Minibinder design against a heme-binding protein from Enterococcus casseliflavus

The binder covers a largely nonpolar surface of this heme-binding protein, formed by strands and neighboring helices and edged with charged residues.

Target sequence: MRLVIAIDQYVKRNYPKPVGIKVVHQGLPIIRFLMAGRKESPWLERKERTVLESGHSSLYVYAQKDRDIQFAKWAQDERYAICGGGFPIIEDRKVTGAICVSGLAHLEDHKVITEVLKQMI

The starting binder has 65 residues, arranged as an opening loop and two helices: MNDHPDEFFFKYDPEKVLKFIKKNGDKVDYLYSLIFLYSENENDEKLLKKIKKVKKEFQKELEKQ

Computed backbone of the complex, before any changes:
Amino acid sequence: MRLVIAIDQYVKRNYPKPVGIKVVHQGLPIIRFLMAGRKESPWLERKERTVLESGHSSLYVYAQKDRDIQFAKWAQDERYAICGGGFPIIEDRKVTGAICVSGLAHLEDHKVITEVLKQMI
Amino acid sequence: MNDHPDEFFFKYDPEKVLKFIKKNGDKVDYLYSLIFLYSENENDEKLLKKIKKVKKEFQKELEKQ
Repeated sequence: MRLVIAIDQYVKRNYPKPVGIKVVHQGLPIIRFLMAGRKESPWLERKERTVLESGHSSLYVYAQKDRDIQFAKWAQDERYAICGGGFPIIEDRKVTGAICVSGLAHLEDHKVITEVLKQMI
Repeated sequence: MNDHPDEFFFKYDPEKVLKFIKKNGDKVDYLYSLIFLYSENENDEKLLKKIKKVKKEFQKELEKQ
């Protein structure tokens, strides 16, 4: 997948730490990729759940948790990740998938996704 | 090559990123989702035009703030 390869190369160039990457589309895990040195963790799936159930990026959910009681409750729930690094795929005004990155500070996890996407157009 | 509405915030002030996302994050999500879909079908000229239109409208809205 071009996105996963681009993220891998971007992180190698810009950060001293590896990340995990997960793409889910239309209910299917398209790819789950851990860069060399990245340990297994639940953060990719937690970000995925947050994106799919909110319809928003996980950074948006983080930024809105003081105004939304459900998002505030999710902050106390290990099944969710109220932090950057999850990003929605939106088709016909519905969330149909998620792009997830985990392993850096949460704003940098989010930035990795947006910066790589900018390079693809 | 192309300027993006959120480009300056990540470069200069991470705390301003959170304020920006709180206010504009739905538009960021939509724009970048379109870009992802385009990356999977780069021959889709209609989608590229839509991305450019959405980006321009978003930039204009930010200038009115």

All structures and binding effects here are computed, and none is measured. Each candidate is built on, and compared with, the best design so far, called the working design.

The first candidate changes I to V at position 21, where the binder's first helix rests on target L59 and Y60. Introducing it sharply lowers predicted affinity. Valine reaches the same residues, so the contacts do not explain the drop, though a shorter side chain may fill the space less well.

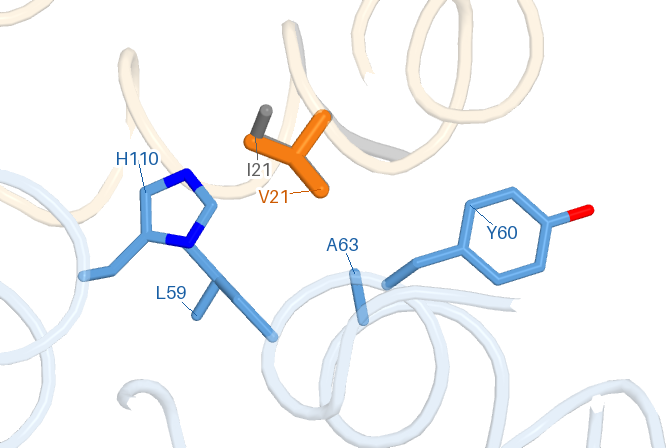
I to V at position 21 near target L59 and Y60, with the old side chain gray, the new one orange and target residues blue. Only one of the repeated predictions is pictured each time, with dashes for its possible hydrogen bonds; only those that persist from model to model count as bonds in the text.

Next is Y to F at position 30, where tyrosine only grazes target I90. Modelled binding is essentially unaffected, and the mutation is not kept. Phenylalanine grazes I90 too, suggesting that the hydroxyl matters little.

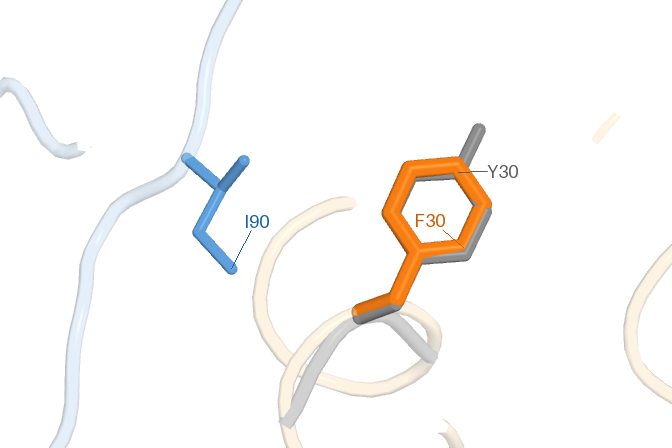
Y to F at position 30 beside target I90.

S to V at position 33 replaces a serine that lies against target I89 and I90 and hydrogen bonds to the I90 backbone. On this prediction, binding would be much weaker. The binder has no reliable placement. Valine lacks the hydroxyl and is probably too bulky so close to the target strand.

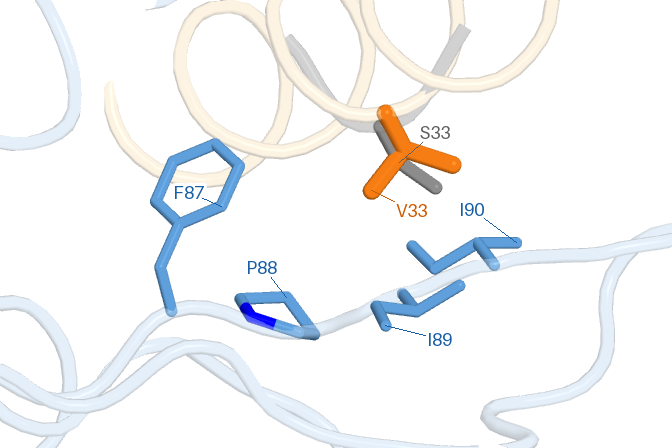
S to V at position 33 with target F87, P88, I89 and I90.

One candidate combines D to K at position 3, L to F at position 37 and I to V at position 51. Binder D3 has no stable partner, L37 touches target I89 and E91, and I51 touches target I121. In this variant, the predicted association is far weaker than in the working design. Each new residue has the same partners as the old, so the cause is unclear.

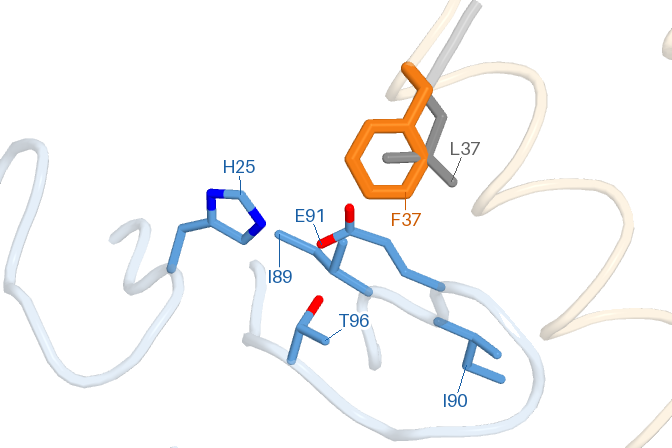
L to F at position 37 with target I89, I90 and E91.

D to W at position 29 replaces an aspartate that hydrogen bonds to the backbone and side chain of target S57 and lies against P88. The computation suggests that this severely compromises binding. No dependable pose emerges, plausibly because a large ring can neither fit there nor accept those hydrogen bonds.

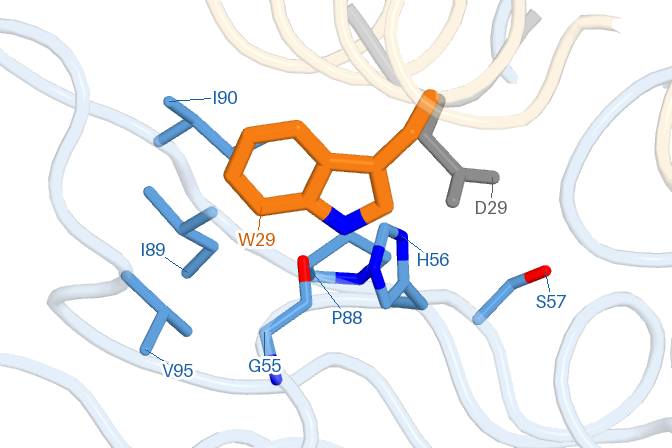
D to W at position 29, laid onto the earlier pose, near target S57 and P88.

The next mutations are E to W at position 7, L to S at position 18 and E to Q at position 42. Binder E7 brushes target K118, L18 sits on target L59 and Y62, and E42 forms a salt bridge with target R2. Introducing them lowers predicted affinity. Binder W7 and Q42 find no steady partner, and S18 only skims target Y62 and A63. Lost nonpolar packing may contribute, but no mutation is isolated.

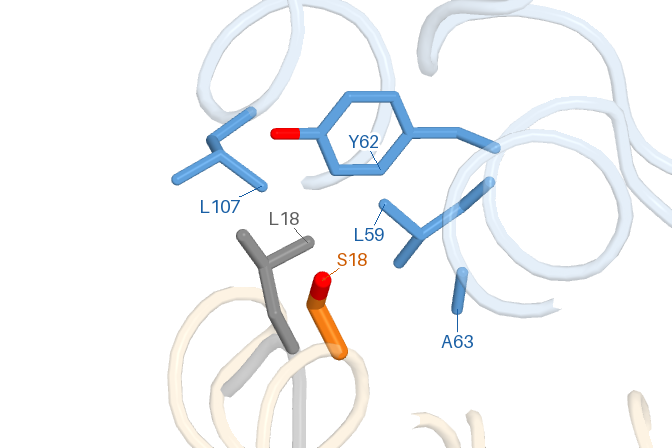
L to S at position 18 with target L59, Y62 and A63.

Here E to K at position 7, V to L at position 17 and L to S at position 37 are examined. The old residues lightly touch target K118, lightly touch L59 and L107, and press on I89 and E91, respectively. Modelled binding is greatly diminished, and the pose is uncertain. Serine may cover target I89 poorly, though any of the three could be responsible.

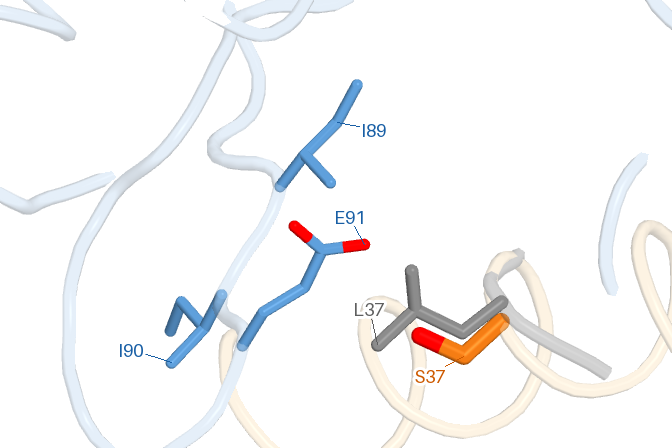
L to S at position 37 with target I89, I90 and E91.

Another candidate makes P to I at position 14, I to T at position 35 and L to I at position 37. The originals contact target L107, L117, and I89 with E91, respectively. On this prediction, binding would be far weaker. No trustworthy pose is found. All three new residues branch near the backbone, which may disturb the helix's fit.

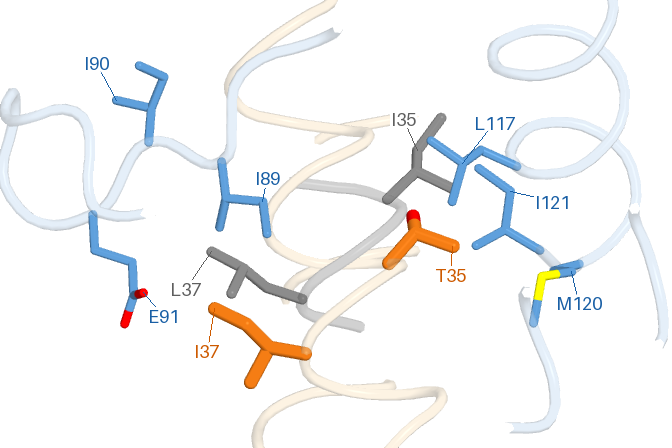
I to T at position 35 and L to I at position 37 with target I89, E91 and L117.

Those positions, with the same original contacts, next take P to S at position 14, I to L at position 35 and L to V at position 37. In this variant, the computed interaction is much weaker than in the working design, again without a settled pose. Both candidates remove the proline and binder L37, so those effects cannot be separated.

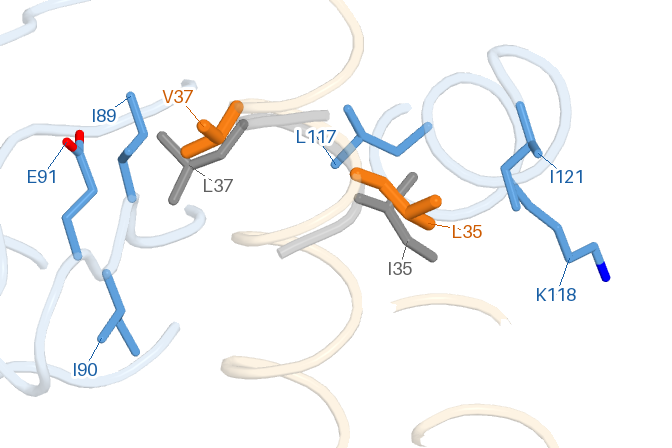
L to V at position 37 and I to L at position 35 with target I89, E91 and L117.

F to S at position 10 comes with Y to V at position 32 and I to M at position 35. Binder F10 touches target H110 and K111, Y32 spans target F87, T114, L117 and K118, and I35 touches L117. The set appears to boost modelled binding and becomes the working design. Binder S10 has no steady contact and V32 keeps only F87, while M35 reaches L117, K118 and I121. Binder Y12 gains target K111 and binder F36 gains target V23, although the opening loop lets go of K118. Flexible methionine may use room freed by tyrosine, but the credit belongs to the set.

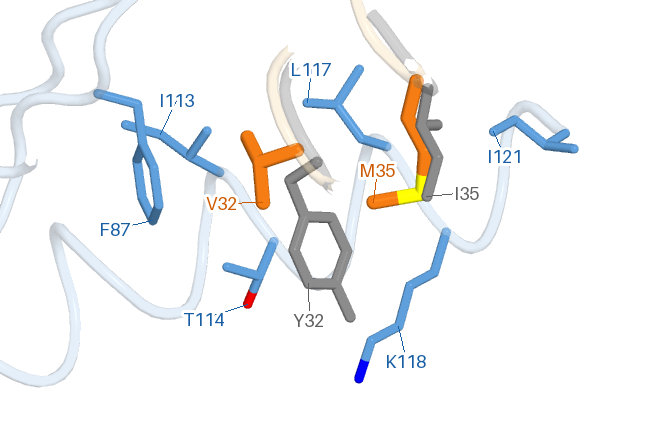
Y to V at position 32 and I to M at position 35 with target F87, L117, K118 and I121.

Next come I to T at position 21, D to T at position 29 and S to V at position 33. The originals meet target L59 and Y60, S57 and P88, and I89 and I90, respectively. Introducing these mutations steeply lowers predicted affinity, leaving no credible pose. Valine at 33 had this effect alone in the starting design and may suffice here.

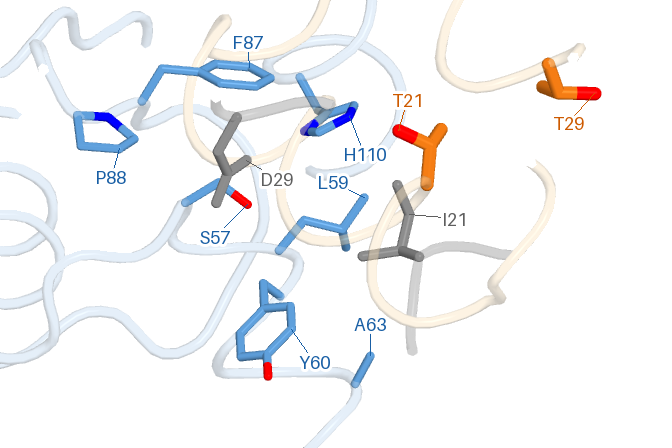
D to T at position 29 and I to T at position 21, laid onto the earlier pose, with target S57, L59, Y60 and P88.

Here K to E at position 22, D to M at position 26 and L to V at position 48 are examined. Binder K22 touches target A63, bonds to Q64 and pairs with D66, close to the like charge of R67. Binder D26 hydrogen bonds to target H56 and touches Y60, while L48 grazes target I121. Computed binding is greatly diminished. The pose shifts: binder E22 pairs with R67, M26 only brushes H56, and V48 loses contact. The new salt bridge seemingly cannot offset the lost polar contacts.

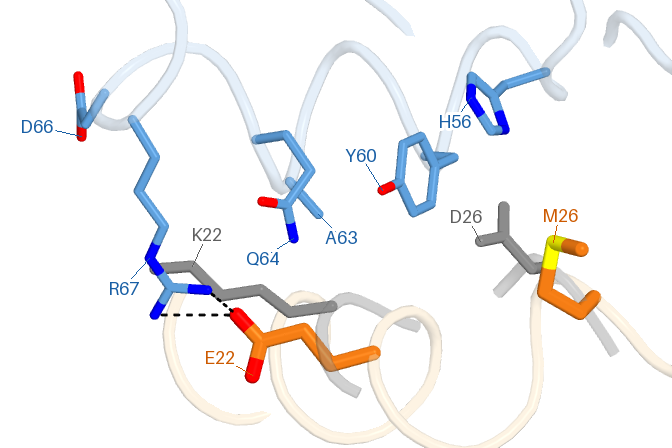
K to E at position 22 and D to M at position 26 with target H56, Y60, D66 and R67.

L to Q at position 18 accompanies E to D at position 40 and E to L at position 42. The originals rest on target L59 and Y62, graze target M1, and pair with target R2, respectively. On this prediction, binding would be much weaker. The binder shifts, with its Q18 on target A63, D40 free and L42 against target R2. A polar residue at 18 again loses nonpolar packing, a possible cause.

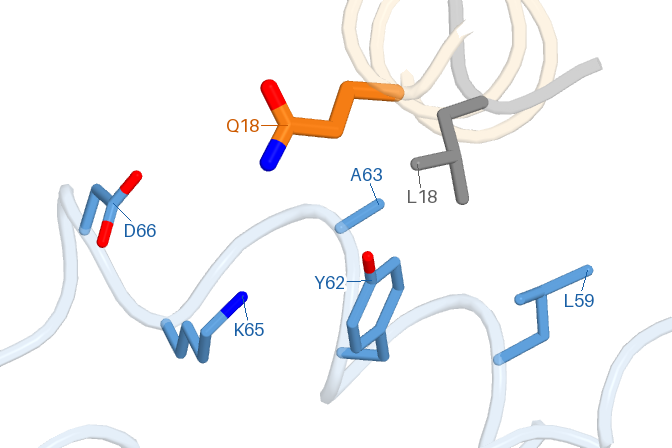
L to Q at position 18 with target L59, Y62 and A63.

F to E at position 36 replaces a ring nestled among target L3, V23, I89, I99 and L117. In this variant, predicted binding is about as strong as in the working design, which is retained. However, the pose is different and glutamate has no steady contact, so the tie does not show that the pocket accepts a charge.

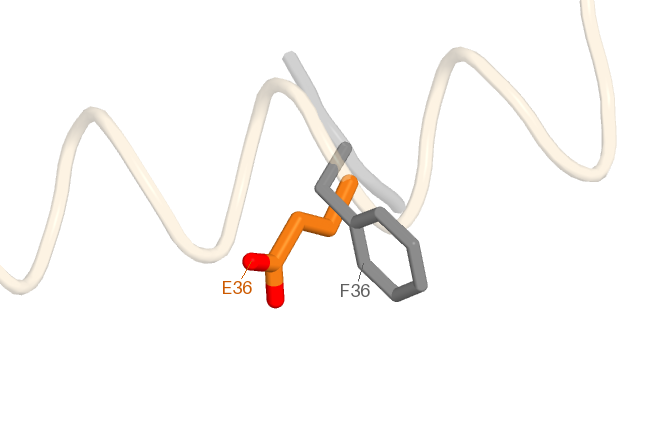
F to E at position 36, with the old binder laid onto the new pose and no target residue close enough to draw.

Another set is L to M at position 18, D to E at position 29 and F to W at position 36. The originals engage target L59 and Y62, S57 and P88, and the pocket around I99, respectively. The model suggests a severe loss of binding, with no reliable pose. These longer or larger side chains may overfill snug sites.

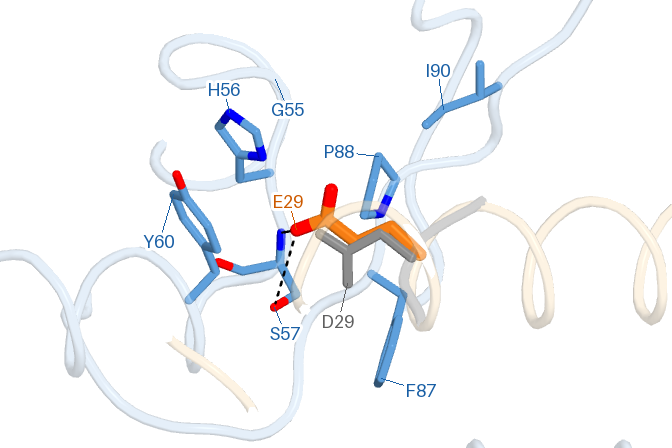
D to E at position 29 with target S57, Y60 and P88.

E to P at position 42 replaces the loop glutamate paired with target R2. Introducing it raises predicted affinity, and it joins the working design. Proline lies against R2, and binder Y12 gains target E108. Glutamine and leucine here belonged to weaker combinations, so the benefit may come from proline stiffening the loop more than from removing the charge.

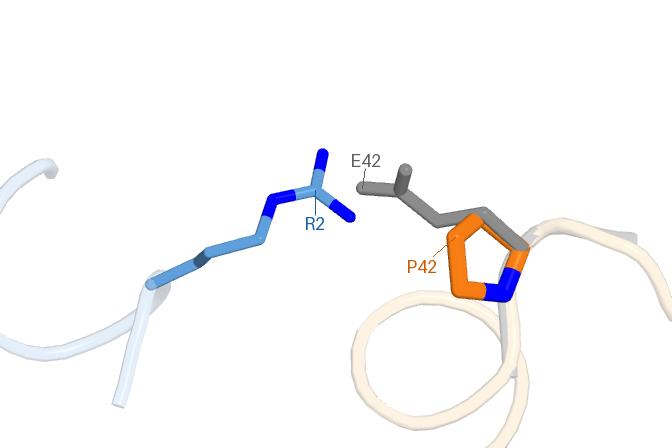
E to P at position 42 beside target R2.

Here D to E at position 6, F to I at position 9 and L to F at position 37 are examined. The first two have no steady partner, and binder L37 now touches only target E91. Modelled binding is enhanced, and all three are kept. Binder E6 and I9 stay free, while F37 covers target I89 and E91. Binder N2 and H4 gain target W43 and L104, respectively, although binder K22 loses its polar bonds and D29 its bond to the target S57 side chain. Phenylalanine at 37 also appeared in a much weaker candidate, so any benefit may depend on the accompanying mutations.

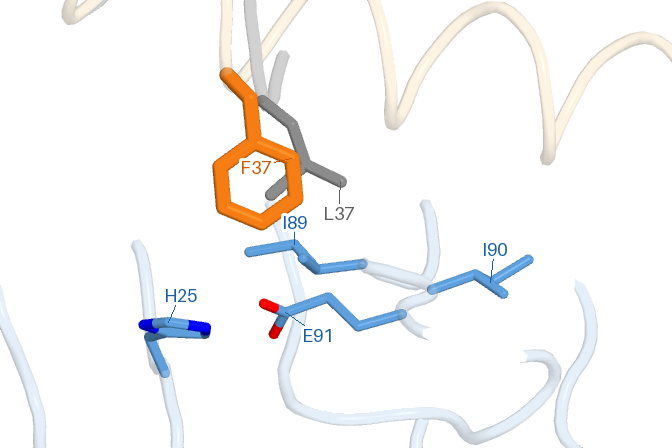
L to F at position 37 with target I89, I90 and E91.

This candidate is the best overall, with a confidently modelled interface and far stronger predicted binding than the start. Its new residues are E6, I9, S10, V32, M35, F37 and P42.

Final sequence: MNDHPEEFISKYDPEKVLKFIKKNGDKVDYLVSLMFFYSENPNDEKLLKKIKKVKKEFQKELEKQ

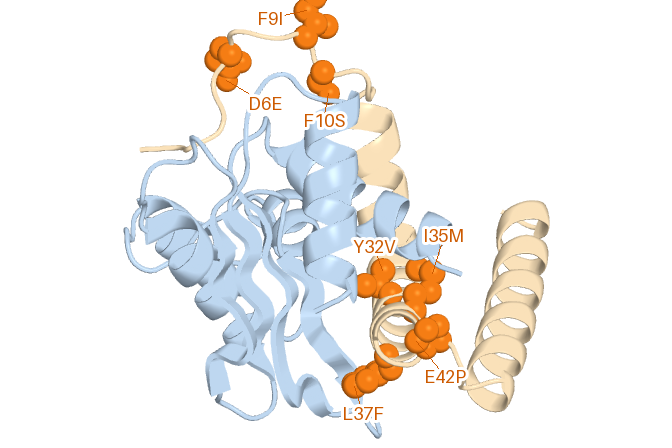
The final complex, with the target pale blue, the binder pale orange and side chains that differ from the start as orange spheres.

The predictions favor a first helix with well-fitted nonpolar side chains: binder L18 and I21 over target L59, Y60 and Y62, and binder F36 in the pocket of target L3, V23, I89 and I99. Binder V32, M35 and F37 suit target F87, L117 and I89, respectively, though they are tested only in combinations. Small polar residues are favored at binder positions 29 and 33, where aspartate and serine bond to the target backbone at S57 and I90. Proline is favored at 42, beside target R2, and the final model adds opening-loop contacts around target W43 and L104 to E108.

The clearest changes to avoid are valine at binder position 21 or 33 and tryptophan at 29. Evidence from combinations also cautions against polar residues at 18, replacing P14, and serine, valine or isoleucine at 37.